# Nanobody edits against an anti-sigma factor antagonist

The target was an anti-sigma factor antagonist from Vibrionaceae.

Target sequence: MELHQFESNTNTLVLSVQGDMDAVGCRDIQPTIDQVIEQEHRQVHIDLAQVAFLDSSGIGAIVYLYKRLVEKERTMQIQNAHGQPLELLKLLRIENAIPVNSTTH

Starting nanobody, numbered sequentially: QGQLVESGGGLVQPGGSLRLSCADAGSFSDGSAAAWYRQAPGKERELVARISPDDFAYYADFVKGRFTISRDNAKSTLYLQMNSLKPEDTAMYYCARDSPRSLYITPYWGQGTRVTVSA

The predicted pose of the binder on its target:
Amino acid sequence: MELHQFESNTNTLVLSVQGDMDAVGCRDIQPTIDQVIEQEHRQVHIDLAQVAFLDSSGIGAIVYLYKRLVEKERTMQIQNAHGQPLELLKLLRIENAIPVNSTTH
Amino acid sequence: QGQLVESGGGLVQPGGSLRLSCADAGSFSDGSAAAWYRQAPGKERELVARISPDDFAYYADFVKGRFTISRDNAKSTLYLQMNSLKPEDTAMYYCARDSPRSLYITPYWGQGTRVTVSA
């Protein structure tokens, strides 16, 4: 699993994920999560366009980051989710807390 | 640390098209990601499109299928094809590429090329 960070603007960081978000893919994700938490962007967008598979390990990573951002009054949304990841996010009702495939600012 | 030189900007009518080019003395083909950003007067610089090392494109929501990012590795050139241009697309457009050493997103920018869309 590959992670790429870039700003869409001064206040928004995009975290683009490439590969499966499962136990193997998420094994070494913590240093990147810590870096995102220590940055000051008001909004973080998780781009799942290149993610075909998401399991409980991936959900755990997303929810952990979300909770840490909320503690700092920062926001998170999920972009470009499709296929199995989108179905899982809907099944778990993640949309109730984290916007999924929204076009909001 | 190459030089990024943007070109292809100009004055066009709404609905028109422009193709922006960005020449890089280094090479985009060396595994770097590259992007186009824009800045309108009085606004913050914002991402328009990004192309990953694997040629995967990410587009800002306002693009809505009107723009296409691409690159030509043989020419070390990044492109932005802009179609169906609107007055709100009026801005200075900047080419950017990733810093290989930074996880912070402080891209290296060129001087920009101006795009003006007016009736």
């Amino acid at each position: 699993m590959e992670l790429h960070q870039f700003e869409s603007n001064t206040n928004t960081l995009v975290l683009s994920v490439q590969g499966d978000m499962d136990a193997v893919g998420c094994r070494d994700i913590q240093p990147t999560i810590d870096q995102v938490i220590e940055q000051e962007h008001r909004q973080v967008h998780i781009d799942l366009a290149q993610v075909a598979f998401l399991d409980s390990s991936g959900i755990g990573a997303i929810v952990y980051l979300y909770k840490r951002l909320v503690e700092k009054e920062r926001t998170m949304q999920i972009q470009n989710a499709h296929g199995q990841p989108l179905e899982l996010l809907k099944l778990l009702r993640i949309e109730n807390a984290i916007p999924v495939n929204s076009t909001t600012h | 640390q190459g030089q990024l030189v943007e070109s292809g900007g100009g004055l066009v009518q709404p609905g028109g098209s422009l193709r922006l080019s960005c020449a890089d003395a280094g090479s985009f083909s060396d595994g770097s990601a590259a992007a186009w950003y824009r800045q309108a007067p009085g606004k913050e610089r914002e991402l328009v499109a990004r192309i990953s090392p694997d040629d995967f494109a990410y587009y800002a929501d306002f693009v809505k299928g009107r723009f296409t990012i691409s690159r030509d590795n043989a020419k070390s050139t990044l492109y932005l094809q802009m179609n169906s241009l609107k007055p709100e697309d009026t801005a200075m457009y900047y080419c950017a590429r990733d810093s290989p050493r930074s996880l912070y997103i402080t891209p290296y920018w060129g001087q920009g090329t101006r795009v003006t869309v007016s009736a």

All structures and binding outcomes below were predicted by computer, not measured.

## CDR3 and CDR2 near target F6 and Q39

The first candidate, I105L, was predicted to leave binding about unchanged. In the binder's CDR3, isoleucine had rested against target F6, whereas leucine lay against E7. These equally sized hydrophobic residues apparently served about equally well, and the starting design remained the template, the best design so far.

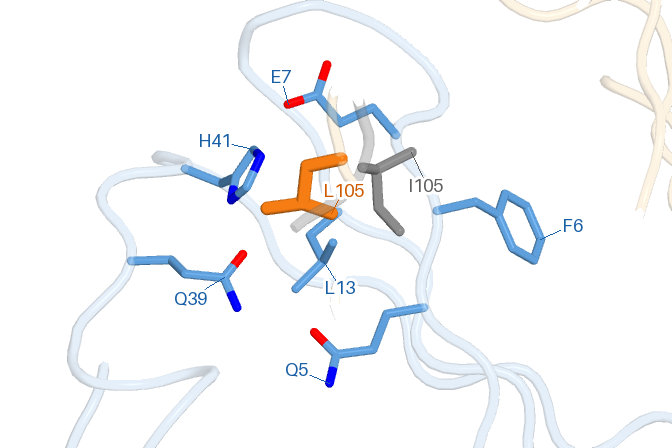
I105L near target Q5, F6, E7 and L13, with the old side chain gray, the new one orange and target residues blue. Dashes in these pictures mark polar contacts in a single prediction; the discussion ignores those that don't recur across predictions.

For S52F, predicted binding strength shrank sharply. The CDR2 serine had made no stable target contact, and with phenylalanine the binder could not be placed reliably. The contacts offered no explanation, and the edit was dropped.

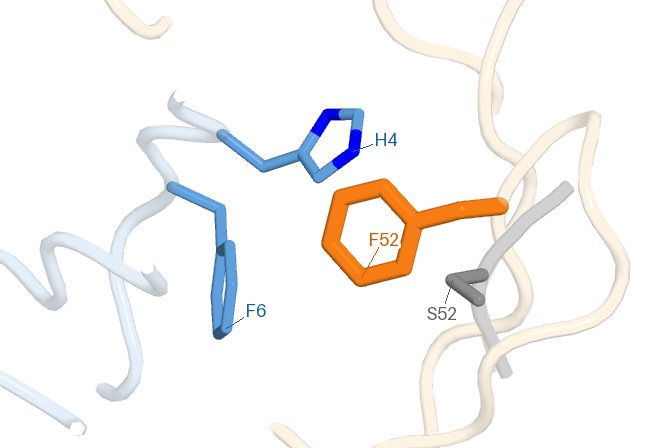
S52F beside target H4 and F6.

The Y104T candidate's computed affinity seemed about the same as the template's. The CDR3 tyrosine had leaned on target Q39, while the smaller threonine found no lasting partner, suggesting that this contact contributed little. The template was kept.

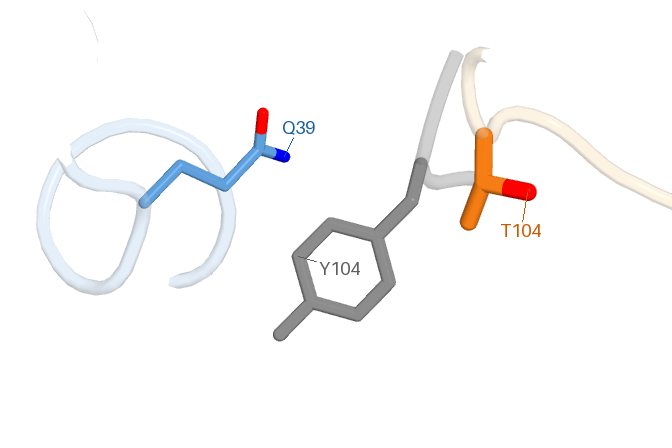
Y104T beside target Q39.

The D54N+S99D+L103Q+I105L candidate was modelled to bind more strongly and became the template. In CDR2, replacing aspartate with neutral asparagine moved a hydrogen bond from target Q18 to Q50. In CDR3, position 99 stayed unengaged, Q103 grazed target Q35 and Q39 much as leucine had, and position 105 lost its contact with target F6. The new hydrogen bond may have helped, but no edit could be credited alone.

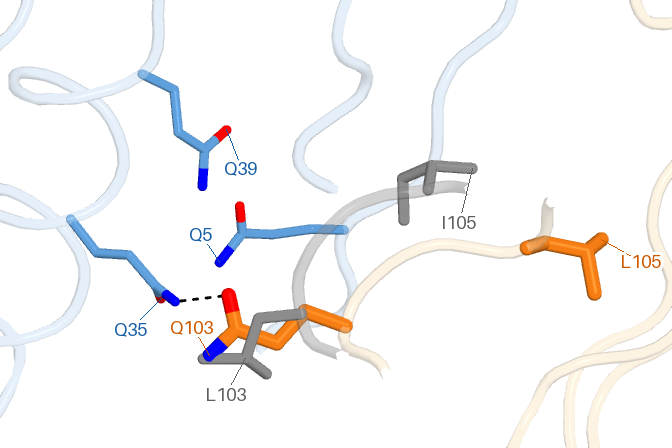
I105L and L103Q near target Q5, Q35 and Q39, with the old binder superimposed on the new pose.

The Y104P candidate was expected to bind much as the new template did, and was not adopted. Binder Y104 had no persistent contact in this background, and proline only brushed target Q5. The loop seemed to tolerate even a residue that restricts its backbone.

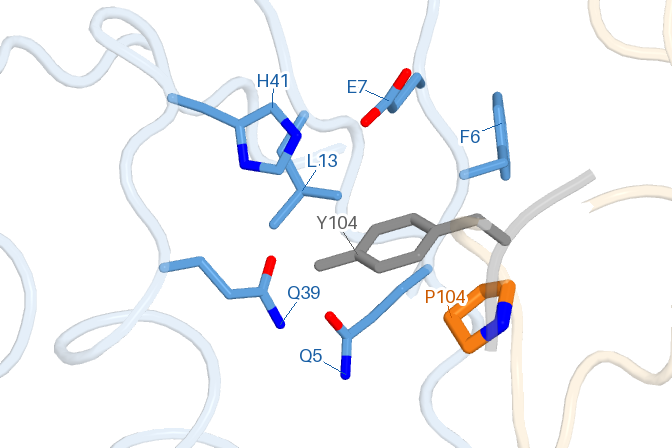
Y104P near target Q5, F6, E7 and Q39.

With R50L+N54Q+Q103S+T106R, predicted affinity decreased greatly. Binder R50 had lain against target F6 and binder N54 had hydrogen-bonded to target Q50, while the two CDR3 residues had little or no contact. Disturbing CDR2 was a plausible cause, but no dependable complex emerged to confirm it.

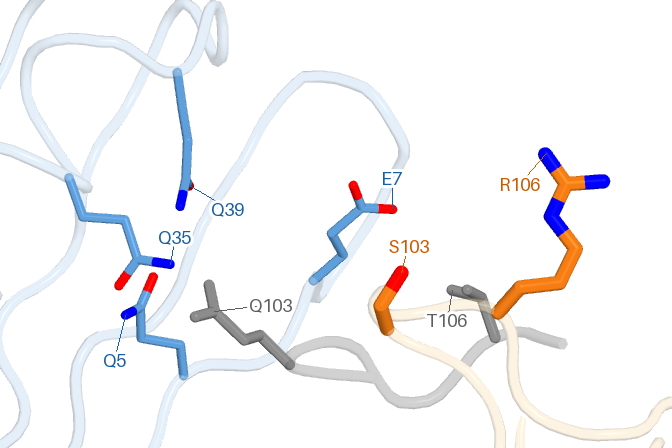
Q103S and T106R near target Q5, E7, Q35 and Q39, with the candidate overlaid on the template's pose.

## CDR2 on the target's strands

Taking on F56Y+Y58N+Q103G+Y104R resulted in a predicted loss of binding. Binder Y58 had covered target F6, V14 and D47 and hydrogen-bonded to Q79. The shorter asparagine kept F6 and formed a hydrogen bond to D47, but no longer reached V14 or Q79. Binder Y56 also bonded to target D47, binder L105 met target F6, and the edited CDR3 residues made only glancing contacts. These additions may have been too little to make up for the missing ring at 58.

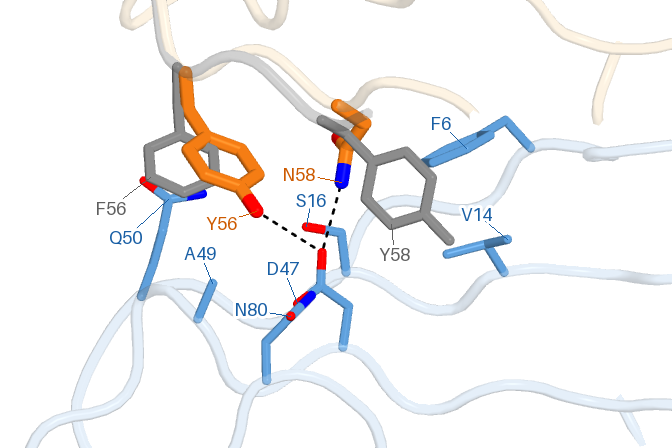
Y58N and F56Y among target F6, V14, D47, A49 and Q50.

For S52F, now made on the template carrying D54N+S99D+L103Q+I105L, predicted binding strength grew. Where serine had lacked a steady partner, phenylalanine spread across target H4, F6 and S16, probably adding buried surface on the strands. The edit was carried forward. Because it had been strongly unfavorable in the starting design, its value evidently depended on one or more of the intervening edits.

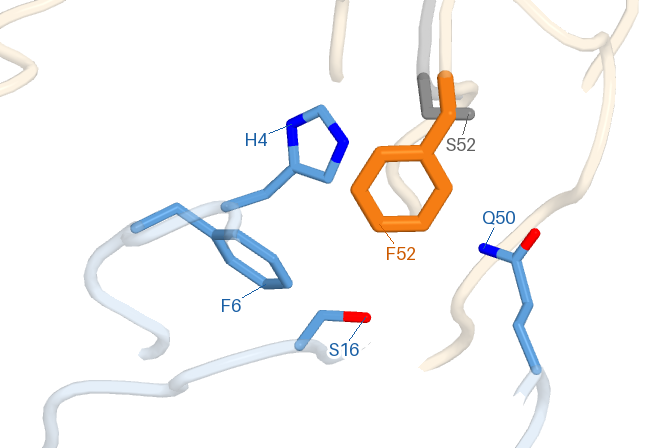
S52F with target H4, F6, S16 and Q50.

The Y58V candidate's computed affinity was far lower than the template's. No trustworthy binding arrangement was found. Valine is hydrophobic but short and lacks a hydroxyl, so it presumably could not span target F6, V14 and D47 or replace the hydrogen bond to Q79.

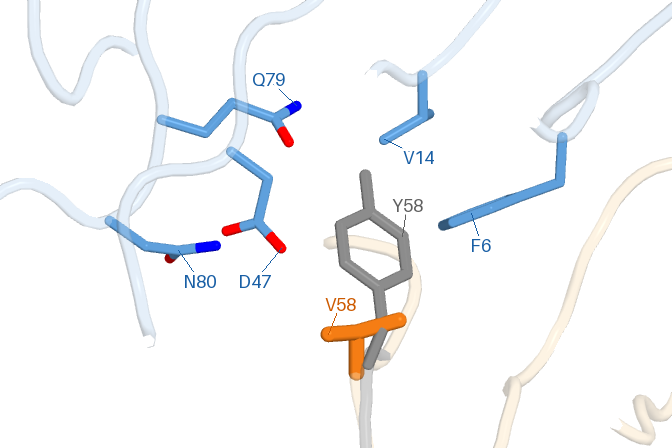
Y58V overlaid on the template's pose, near target F6, V14, D47 and Q79.

The F52L candidate was modelled to bind much less strongly than the template. Leucine retained target H4 but lost F6 and S16. Hydrophobicity alone thus seemed insufficient here, and a flat ring may have fitted the strand surface better than a branched chain.

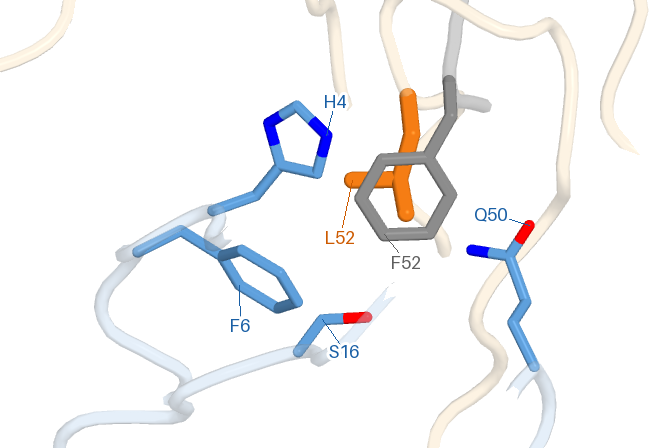
F52L with target H4, F6, S16 and Q50.

The F52Y+N54L+Y58E+Y104N candidate was expected to bind far less tightly, and its position on the target was uncertain. Leucine at 54 could not keep a side-chain hydrogen bond to target Q50, and glutamate at 58 would have put negative charge near target D47. Either could have hurt, as could the added hydroxyl at 52. Binder Y104 had no regular contact to lose.

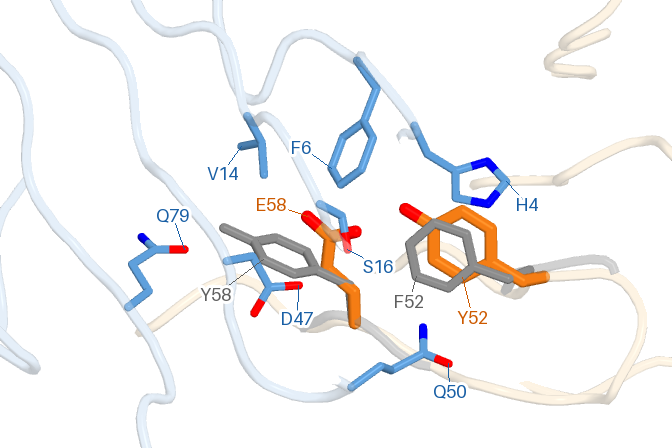
F52Y and Y58E overlaid on the template's pose, near target H4, F6, V14, D47 and Q79.

With F52V+F56L+Y58R+Y104M, predicted affinity again fell steeply, and no reliable complex formed in the model. The edits removed the binder's rings at 52 and 58, both in contact with target F6, and the ring at 56, which had rested on target A49 and Q50. Losing so much aromatic surface was a likely cause, although the individual effects were not separable.

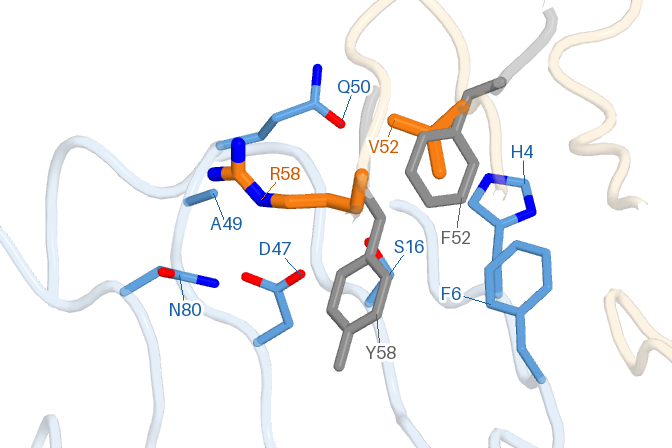
Y58R and F52V near target H4, F6, S16 and D47.

Introducing R50V alone resulted in weaker predicted binding. Valine still touched target F6, as arginine had, so the contacts did not explain the loss. Arginine's length or charge may have mattered, and the template retained it.

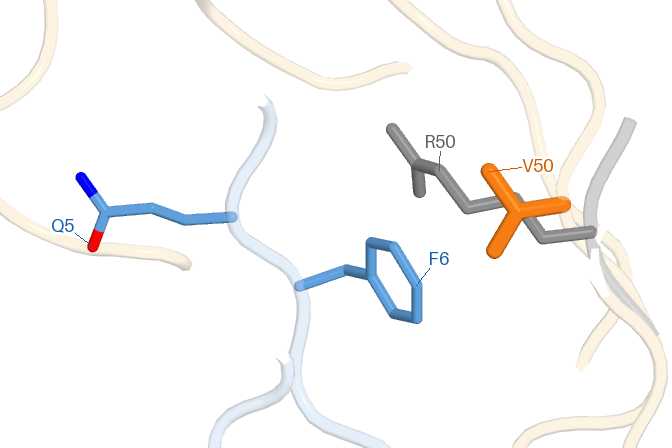
R50V beside target Q5 and F6.

## The CDR2 face and the CDR3 flank

For F52H+F56Y+S102R+Q103G, predicted binding strength grew, and this candidate became the template. Binder Y56 kept the contacts with target A49 and Q50 while also lying against D47 and hydrogen-bonding to it, a natural pairing of hydroxyl and carboxylate. Histidine preserved a flat ring at 52 but contacted only target H4. In CDR3, R102 and G103 had no stable partners, although the unedited Y104 now met target Q35. The bond to D47 was an attractive explanation, but F56Y was never tested alone and had also appeared in the less favorable candidate containing Y58N.

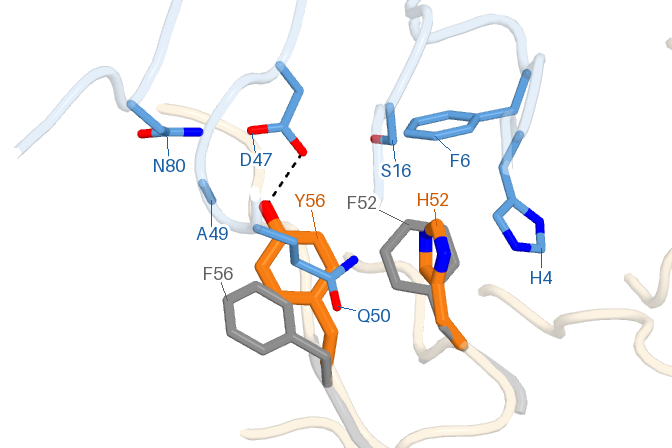
F56Y and F52H among target H4, F6, D47, A49 and Q50.

The Y58S candidate's computed affinity was far below that of this template. Serine held none of tyrosine's contacts, and the effects spread: binder H52 left target H4, and binder Y56 lost its hydrogen bond to target D47. Binder Y104 moved from target Q35 to Q5, and binder N54 picked up target Q18. The ring at 58 therefore appeared to help seat its neighbors as well.

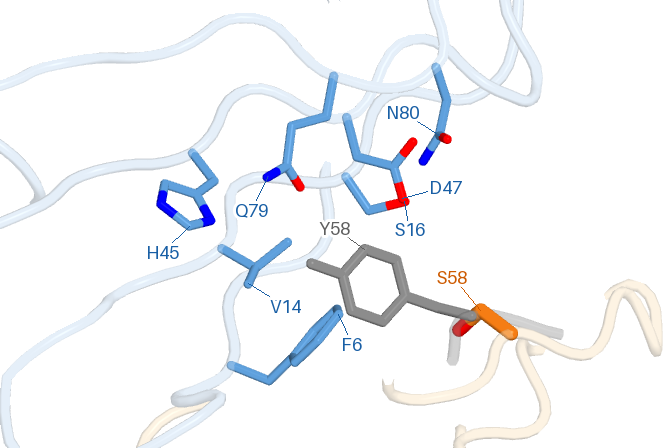
Y58S with target F6, V14, D47 and Q79.

The R50D+N54G+Y56I+L105I candidate was modelled to bind far less strongly, with no well-defined placement. It reversed the charge at binder position 50, next to target F6, and removed the side chains that had hydrogen-bonded to target Q50 and D47. Binder L105 had by now settled among target Q5, F6, L13 and Q39, so returning to isoleucine was not necessarily neutral either.

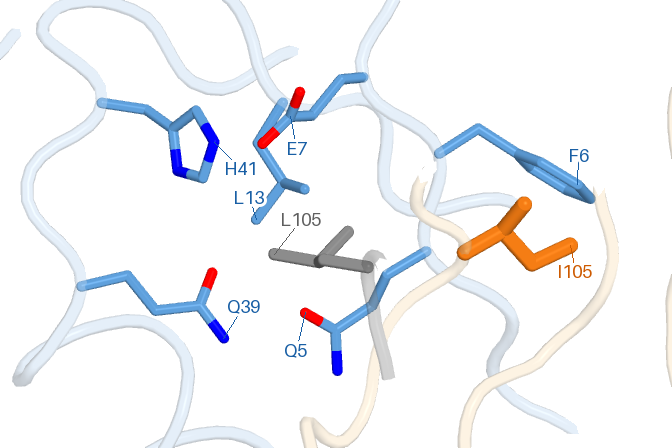
L105I near target Q5, F6, L13 and Q39.

The H52L+Y58Q+Y104R+T106K candidate was expected to bind much more weakly than the template. The binder shifted, bringing L52 against target H4, F6, S16 and Q50, and its own A33 and A35 against target F6. However, Q58 only skimmed the target, and R104 and K106 had no lasting contacts. Binder L47 and L105 came away from target F6, and binder Y56 lost its bond to target D47. The new contacts apparently could not replace the arrangement built around Y58.

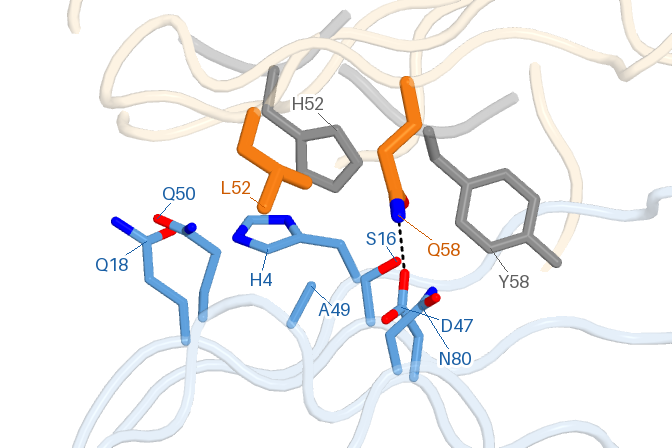
Y58Q and H52L near target H4, S16, D47, A49 and Q50.

With H52F+P53L+Y56F+Y58G, predicted affinity decreased greatly, and the binding geometry was unresolved. Phenylalanines at 52 and 56 had both served in an earlier template, which pointed toward the other edits. Binder P53 had only grazed target H4 but might have shaped the loop. Glycine at 58, which removed the side chain that had reached target F6, V14, D47 and Q79, was the likelier cause.

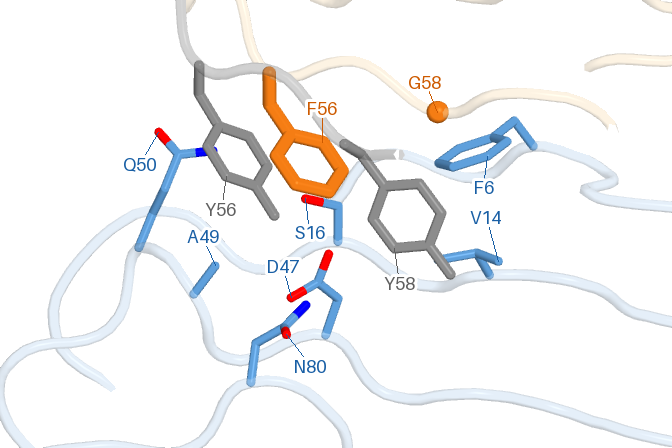
Y56F and Y58G near target F6, V14, D47, A49 and Q50.

Taking on Y58Q+P100T+R102G+Y104R resulted in a large predicted loss of binding. Like asparagine before it, glutamine at 58 touched target F6 and hydrogen-bonded to D47 without holding V14 or Q79. The edited CDR3 residues made only marginal contacts, and binder L105 lost target F6. An amide again seemed a poor substitute for tyrosine, although the CDR3 edits may have contributed.

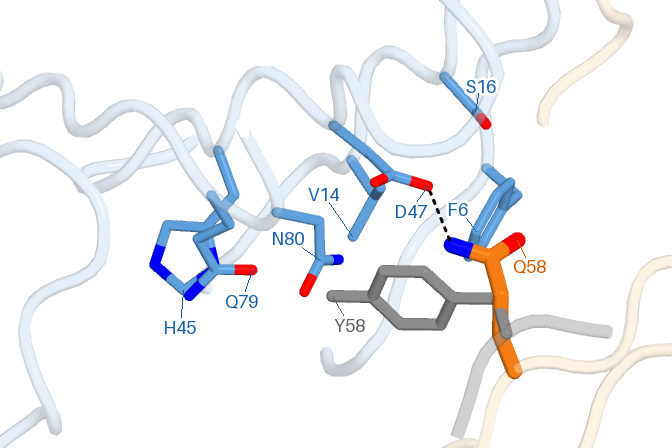
Y58Q with target F6, V14, D47 and Q79.

## The interface as a whole

The best design was the template established by F52H+F56Y+S102R+Q103G. It differed from the start by S52H+D54N+F56Y+S99D+S102R+L103G+I105L and was predicted to bind far better, with a confidently modelled interface.

Final sequence: QGQLVESGGGLVQPGGSLRLSCADAGSFSDGSAAAWYRQAPGKERELVARIHPNDYAYYADFVKGRFTISRDNAKSTLYLQMNSLKPEDTAMYYCARDDPRRGYLTPYWGQGTRVTVSA

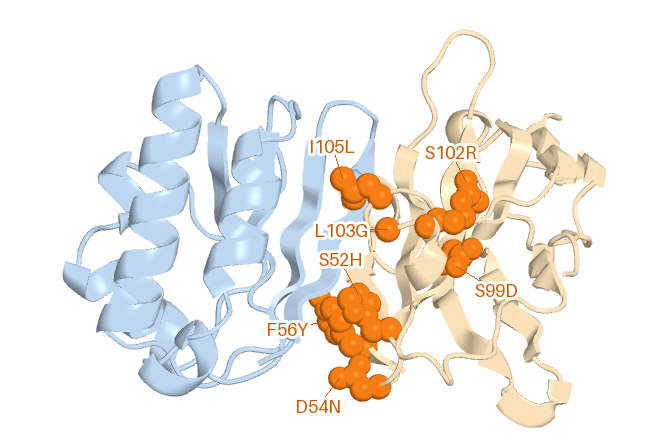
The final complex, with the target pale blue, the binder pale orange and side chains that differ from the start as orange spheres.

The predictions favored an aromatic CDR2 face laid across the target's strands. The clearest preference was for tyrosine at binder position 58, contacting target F6, V14 and D47 and hydrogen-bonding to Q79. Every candidate that replaced it fared worse, including two single edits. Arginine was preferred to valine at 50. A flat ring suited 52, though the benefit of phenylalanine depended on the rest of the binder. Binder H52, Y56 and N54, the last two hydrogen-bonding to target D47 and Q50 respectively, were supported only as parts of combined edits.

The unedited framework completed the interface: binder Y37 bonded to the backbone of target E7, binder E44 bonded to target T10, and binder L47 rested on target F6 and S8 while pairing with the S8 backbone. CDR3 appeared more permissive. Its L105 ended up against target Q5, F6, L13 and Q39, but leucine and isoleucine were comparable at the start, and position 104 tolerated threonine or proline in earlier templates.

The predictions argued against small, charged or amide side chains at 58, against aliphatic replacements for the CDR2 rings, and against giving up the tyrosine at 58 for a new hydrogen bond to target D47.